Nanobody variants against a Sphingomonas STAS/SEC14 domain protein

The target was a STAS/SEC14 domain-containing protein from Sphingomonas, possibly just one domain of the full protein. The site covered a helical face rich in charged side chains and the neighbouring strands near the N-terminus.

Target sequence: MYSIVFRPELNLLDIAWTGLMTETMARAYVEEGQARFRRSGFRAGYRFRLDLSQVHVPPPASVELILAGLSDVPRAGRIAVVTTSTITRLQIRRMLPRPYVVVFDTAEGALAWLVGSPSAEIAA

Starting nanobody: EVQLVESGGGVVQPGGSLRLSCAASGFTFQDYSLYWYRQAAGIERELIATIFPSGSTDYVDSVKGRFTISRDNSENTMYLQMNSLRAEDTGLYYCARIDGFNPKKFYWGQGTLVTVSS

Predicted starting complex, target first:
Amino acid sequence: MYSIVFRPELNLLDIAWTGLMTETMARAYVEEGQARFRRSGFRAGYRFRLDLSQVHVPPPASVELILAGLSDVPRAGRIAVVTTSTITRLQIRRMLPRPYVVVFDTAEGALAWLVGSPSAEIAA
Amino acid sequence: EVQLVESGGGVVQPGGSLRLSCAASGFTFQDYSLYWYRQAAGIERELIATIFPSGSTDYVDSVKGRFTISRDNSENTMYLQMNSLRAEDTGLYYCARIDGFNPKKFYWGQGTLVTVSS
Repeated sequence: MYSIVFRPELNLLDIAWTGLMTETMARAYVEEGQARFRRSGFRAGYRFRLDLSQVHVPPPASVELILAGLSDVPRAGRIAVVTTSTITRLQIRRMLPRPYVVVFDTAEGALAWLVGSPSAEIAA
Repeated sequence: EVQLVESGGGVVQPGGSLRLSCAASGFTFQDYSLYWYRQAAGIERELIATIFPSGSTDYVDSVKGRFTISRDNSENTMYLQMNSLRAEDTGLYYCARIDGFNPKKFYWGQGTLVTVSS
């Protein structure tokens, strides 16, 4: 299952997954996320925390649905992925090989990186 | 406050039809996927049908071709049309939505009872 939380005060899209990422849930997540993002007032450059610490290794078909669905969503400025799974870490590096995507062991460390580095974005 | 209220359950003969409704309030109905679950006596709840914000649908094999999920976003209501009912369809039927703050929880209705018997 998933949660989608918009935190406007932090310019943060805060998402978590737990359990098995079924194709039905992946589709629901993409469609719900797209619909709610359109109402959120968020624009490209937002902060994105993705907590995968409680999810089973995602099936490839579910990952493909999510990546395809997210291609039309405005781009995050930074994405912090939370996982302690070696398999999930490798999967993220293969599927999202972008310099603005960083993997963390804890949700707290991910948040600290997202909010603590605005000067890097300004310098770029 | 998120609320889901099911109605339309009853007693019907095998081969019969029923239409369940799920009236929703407290959220932007059109933005959410919605689910029908059922629970037979002594068994865990099972997912049977999903409707996405787009209006697209997904069904488990045991109900595919017999049940139709739909939504009316202007009335904040989801429906389940159940045709060709069988004895094994007997159970308590719930509508559900995922809790946006806790990925381990759903919001549930109270359930509506469907009994298929001769």

All structures and effects described here were predicted by a model and, though plausible, have not been checked by experiment. Numbering runs sequentially along each chain, without an antibody scheme.

In the starting model, the binder's CDR1 and CDR2 lay along the target helix from T24 to R39, while CDR3 met the strands. Each step made replacements in the working design, meaning the best binder so far, and was judged against it.

The first step, Y32K/G100Q, was expected to hurt badly. In CDR1, Y32 had rested against target E32 and R36, hydrogen bonding to the arginine, while G100 in CDR3 had grazed target S3, I4 and V5. The variant could not be placed reliably. Lysine may have repelled R36, or glutamine may have crowded the strand, but the two effects could not be separated.

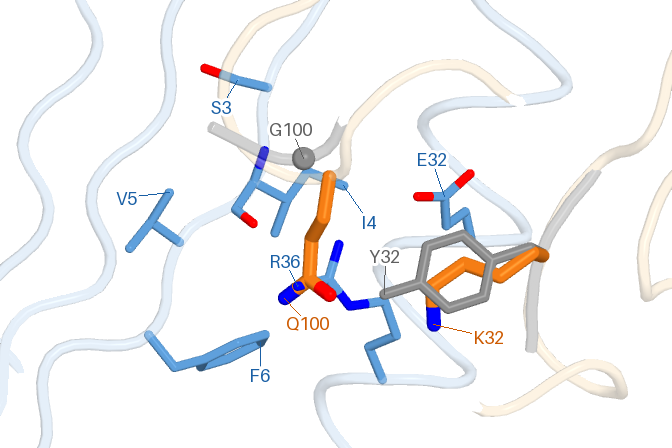
Y32K/G100Q laid onto the earlier pose, with old side chains gray, new ones orange and target residues, including S3, I4, V5, E32 and R36, blue. Only one of the repeated predictions is pictured each time, with dashes for its possible hydrogen bonds; the text goes by what most predictions agree on, which may be fewer bonds.

P53I was also expected to hurt a great deal. The CDR2 proline had sat against target E31, and with isoleucine no dependable pose emerged. Proline restricts the backbone, so the loop may have lost a useful shape.

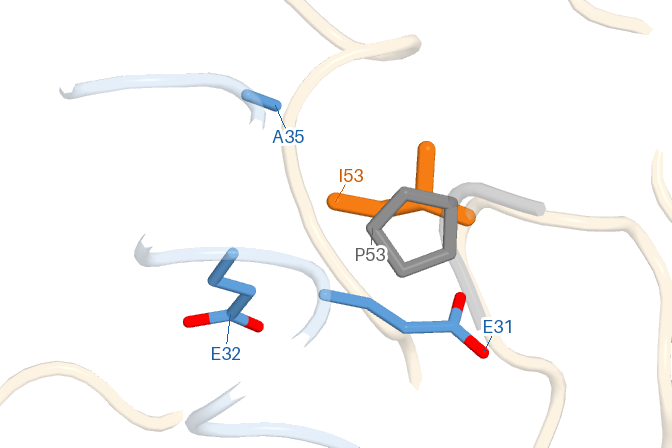
P53I with target E31, E32 and A35.

For S54N, the expectation was serious harm. Binder S54 had hydrogen bonded to target E31 through both its backbone and its hydroxyl. Asparagine left the docking uncertain, perhaps because its longer side chain could not reproduce that close grip on the carboxylate.

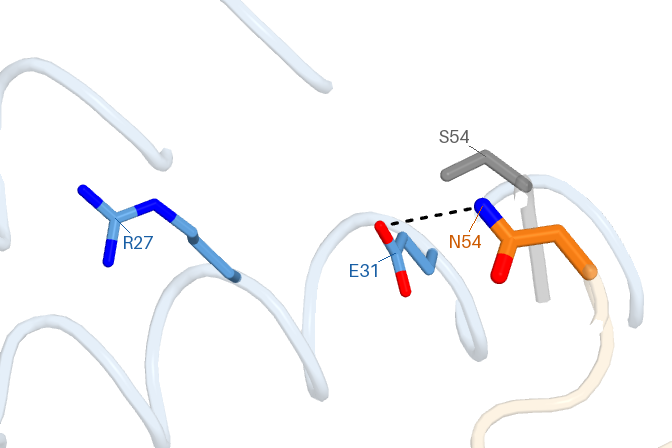
S54N with target R27 and E31.

I98D, in CDR3, was predicted to hurt severely. Isoleucine had leaned on target Y2, whereas the aspartate variant found no convincing placement. Partly burying a negative charge beside that aromatic ring was a plausible cost.

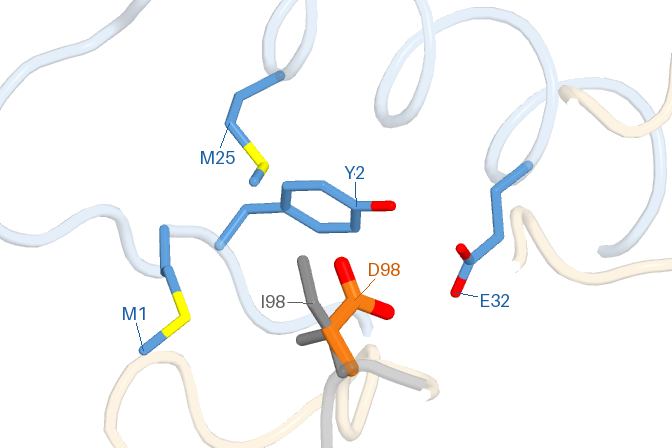
I98D on the earlier pose, near target M1, Y2, M25 and E32.

Next came F52E, expected to hurt heavily. The CDR2 phenylalanine had covered target R27, A28 and E31, and without it the pose was unresolved. Glutamate probably gave up a broad nonpolar contact while bringing a like charge close to E31.

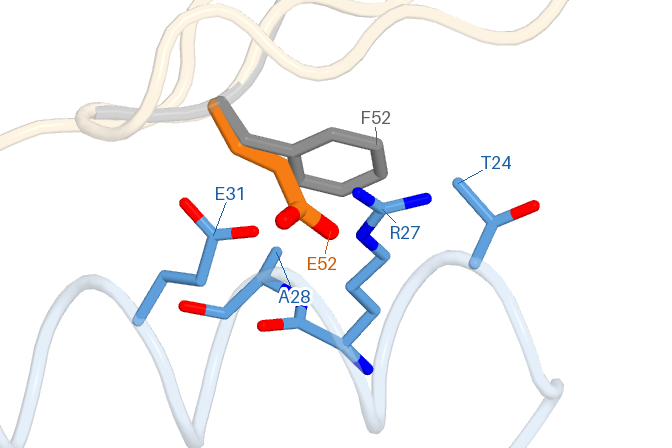
F52E on the earlier pose, facing target T24, R27, A28 and E31.

P103S/K104R was expected to make little difference. Binder P103 had touched target Y2, S3, A16 and T18, with a backbone hydrogen bond to T18, but serine held no consistent contact. Arginine lay against T18 as lysine had, and binder I98 picked up target M25. The contacts did not clearly explain why the loss cost so little. The starting nanobody remained the working design.

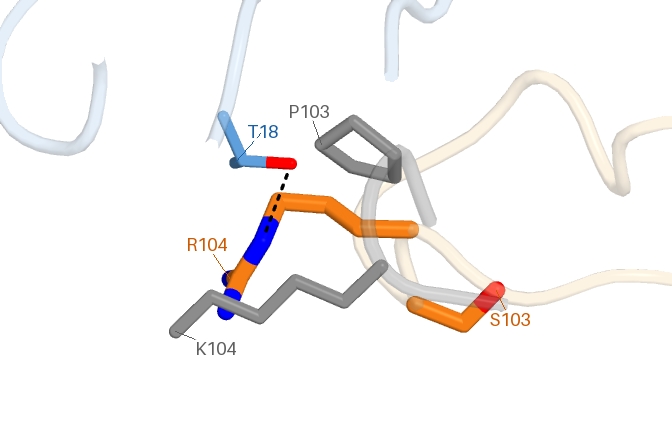
P103S/K104R beside target T18, with the old binder laid onto the new pose.

P53R was expected to do major damage. Where proline had fitted against target E31, arginine might in principle have paired with the acid, yet no trustworthy complex resulted. Size or loop shape seemed to matter more here than complementary charge.

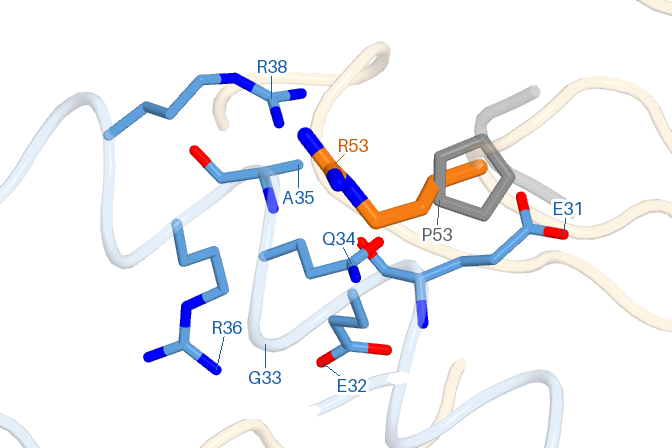
P53R on the earlier pose, with target residues including E31, E32, A35 and R36.

With P53N, the design was again expected to suffer greatly. The proline's contact with target E31 gave way to an uncertain pose. Nonpolar, charged and neutral polar replacements had now fared alike, which suggested a need for the proline ring itself.

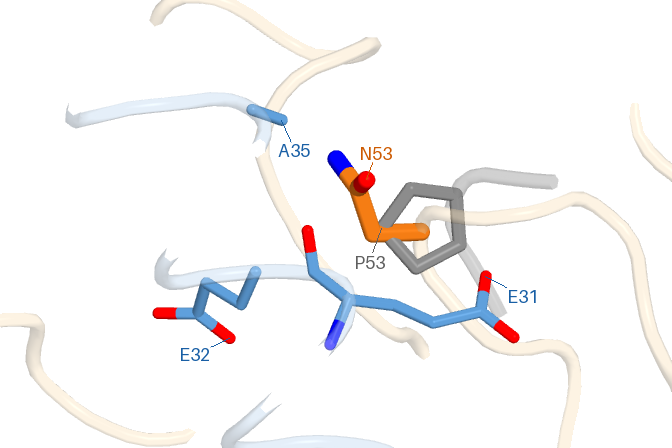
P53N on the earlier pose, next to target E31, E32 and A35.

D31E/F101H was expected to hurt. Binder D31 had contacted target A35, R36 and R39, forming a salt bridge with R39, and binder F101 had rested on target V5. The variant docked differently, with the new glutamate against target M25 and the histidine just brushing target R27. Either the longer acid or the more polar ring could have unsettled the original arrangement.

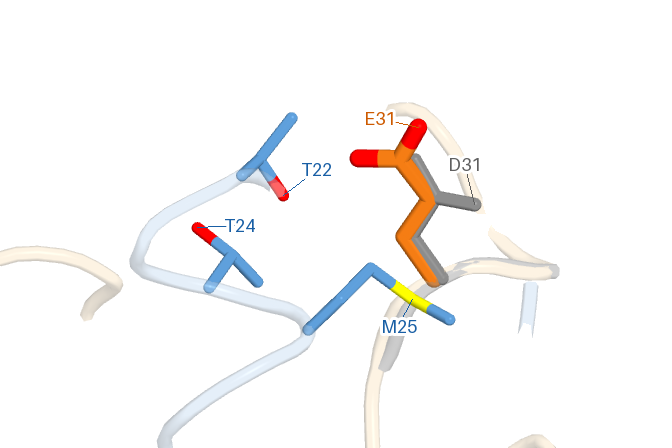
D31E near target T22, T24 and M25, with the old binder laid onto the new pose.

The pair P53A/P103W was predicted to hurt sharply. It removed the proline against target E31 and the proline against the strands, and the binder had no well-defined position afterwards. Losing P53 might have been enough, given the earlier steps, so this said little about tryptophan at 103.

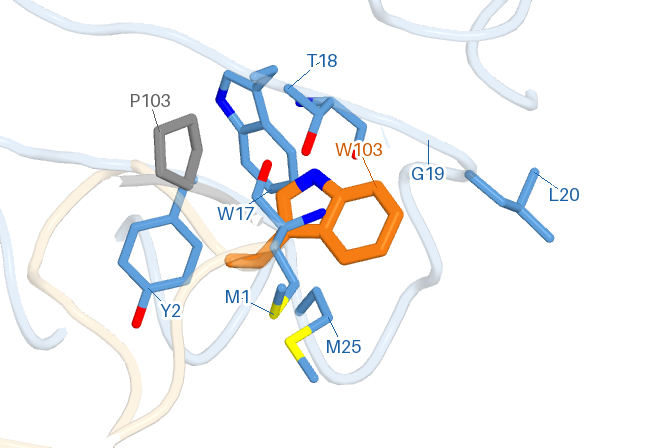
P103W on the earlier pose, among target M1, Y2, W17, T18 and M25.

Severe harm was expected from D31F/S33W. Phenylalanine could not make the aspartate's salt bridge to target R39, and tryptophan put a large ring where a small serine had met target A28. No reliable pose was found, and lost charge pairing, crowding or both could have been responsible.

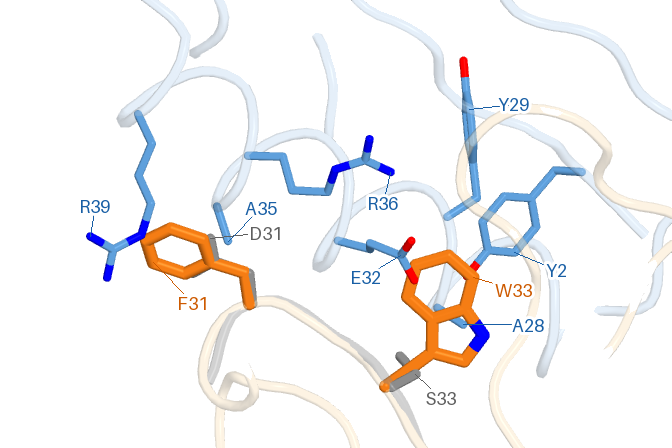
D31F/S33W on the earlier pose, along target A28, E32, A35, R36 and R39.

Y32F/S54T was expected to hurt badly, conservative as both replacements were. Phenylalanine lacked the hydroxyl of the tyrosine that had hydrogen bonded to target R36, and threonine added a methyl group where serine had held target E31. The placement became doubtful, possibly because one or both of these polar contacts was disturbed.

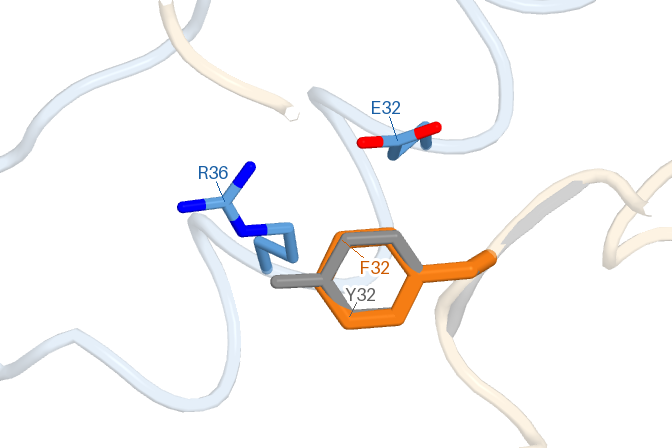
Y32F on the earlier pose, beside target E32 and R36.

G100H was predicted to hurt greatly. Glycine had only skimmed target S3, I4 and V5, yet histidine left no credible pose. Such light contacts did not account for the result. The loop may have needed glycine's backbone freedom, or lacked room for a large side chain.

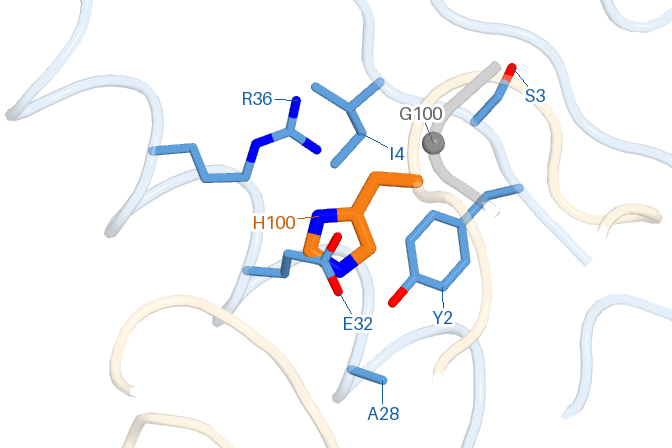
G100H on the earlier pose, with target Y2, S3, I4, E32 and R36.

F52D was expected to be very damaging. As with glutamate, the aromatic cover over target R27, A28 and E31 was gone and the docking was unclear. Both acids fared poorly, consistent with a position that preferred a nonpolar surface to a negative charge.

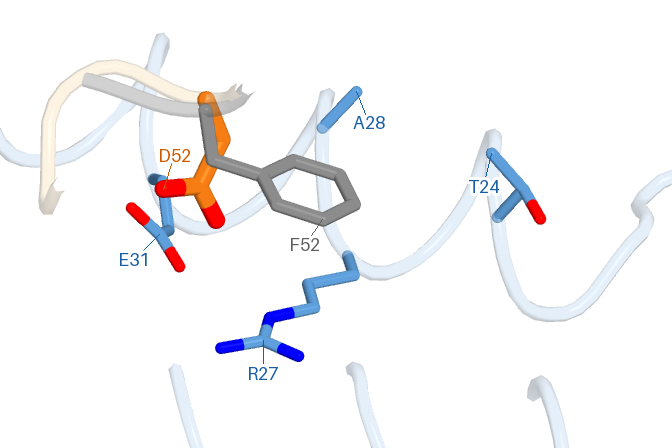
F52D on the earlier pose, facing target T24, R27, A28 and E31.

I98T/K105S was expected to help, and both replacements entered the working design. Threonine kept isoleucine's contact with target Y2, while serine, like lysine before it, only grazed target M1. These unchanged contacts did not explain the gain, and neither replacement could be credited alone. Unlike aspartate, threonine was uncharged and branched like isoleucine, which may be why it was accommodated.

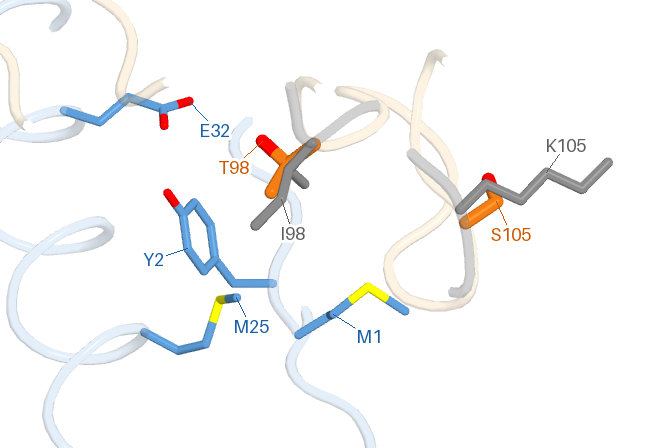
I98T/K105S with target M1, Y2, M25 and E32.

Against this new working design, T98H was expected neither to help nor to hurt. Histidine reached target M1 as well as Y2 and hydrogen bonded to the Y2 backbone. The backbones of binder S33 and G100 gained hydrogen bonds to target E32 and I4 respectively, and binder P53 met E32. However, S33 left target A28, and binder P103 lost its contact with target A16 and its hydrogen bond to T18. Gains and losses apparently cancelled, and T98 stayed.

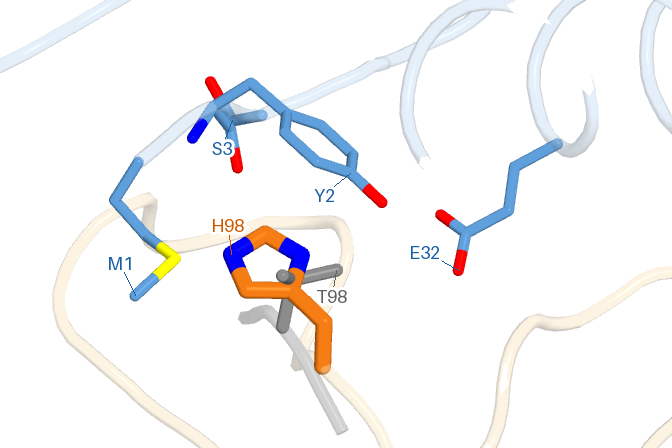
T98H with target M1, Y2, S3 and E32.

P103A was expected to help and was carried forward. Like proline, alanine contacted target Y2, A16 and T18 and made a backbone hydrogen bond to T18. It also reached target M1 and W17, and met S3 through a backbone hydrogen bond instead of simple contact. Binder F106 gained target M25, while binder F101 and K104 came away from target V5 and T18 respectively. Alanine has the backbone NH that proline lacks, but so does serine, which had brought no gain alongside K104R. The small nonpolar side chain, or the different surrounding sequence, may therefore have mattered too.

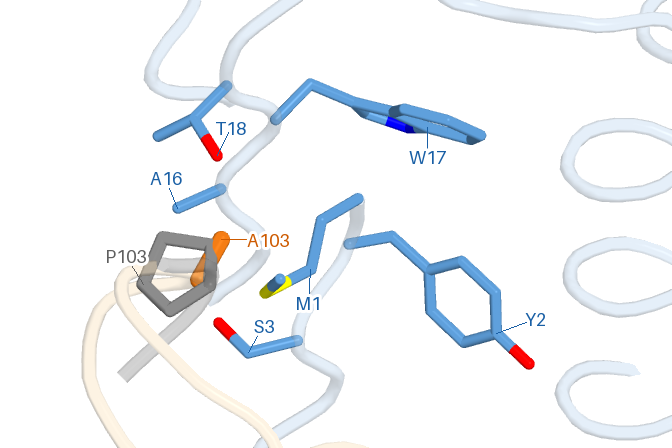
P103A with target M1, Y2, S3, A16, W17 and T18.

D58T was expected to hurt severely and was dropped. The CDR2 aspartate had lain against target T24 and hydrogen bonded to it, whereas threonine scarcely reached it. A carboxylate probably offered the reach and hydrogen bond acceptor that this end of the helix required.

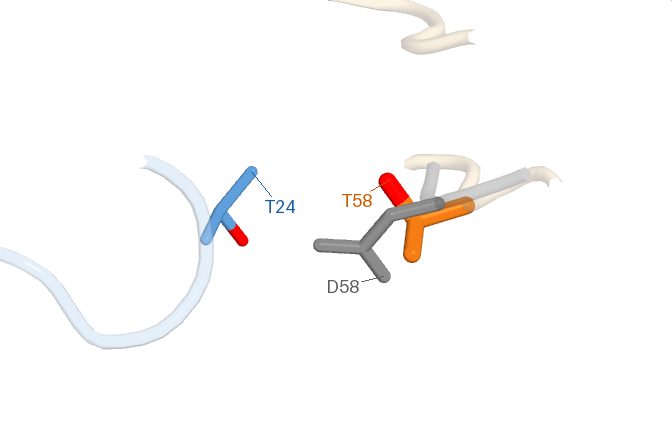
D58T with target T24.

The best design overall carried I98T/K105S/P103A. It was predicted to be far better than the start, with a confidently modelled interface.

Final sequence: EVQLVESGGGVVQPGGSLRLSCAASGFTFQDYSLYWYRQAAGIERELIATIFPSGSTDYVDSVKGRFTISRDNSENTMYLQMNSLRAEDTGLYYCARTDGFNAKSFYWGQGTLVTVSS

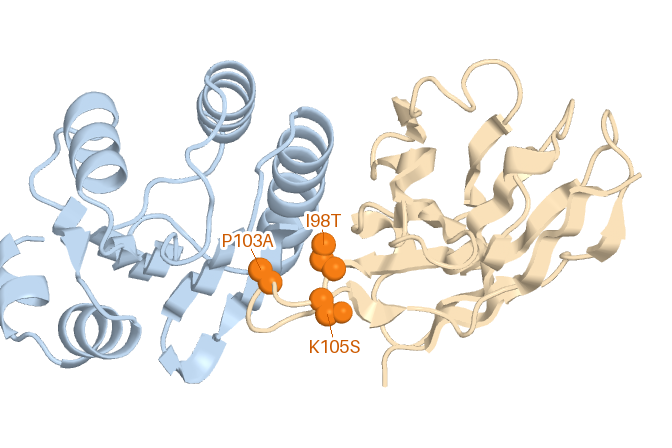
The whole final complex, with the target pale blue, the binder pale orange and side chains that differ from the start as orange spheres.

Along the target helix, the predictions favored keeping CDR1 and CDR2 intact. The clearest evidence, from single replacements, supported an aromatic F52 over target R27, A28 and E31, a proline at 53, a small S54 hydrogen bonding to target E31, and D58 engaging target T24. Binder D31 paired with target R39, Y32 bonded to target R36 and a small S33 against target A28 also looked worth keeping, though they were changed only in pairs.

Against the strands, the predictions allowed more variety in CDR3. They favored an uncharged residue such as threonine at 98 beside target Y2, adopted together with serine at 105, plus glycine at 100 and an alanine at 103 whose backbone could bond to target S3 and T18. They argued against acids at binder positions 52 and 98, bulk at 100, giving up P53, and disturbing the hydrogen bonds to the helix, even with similar-looking side chains.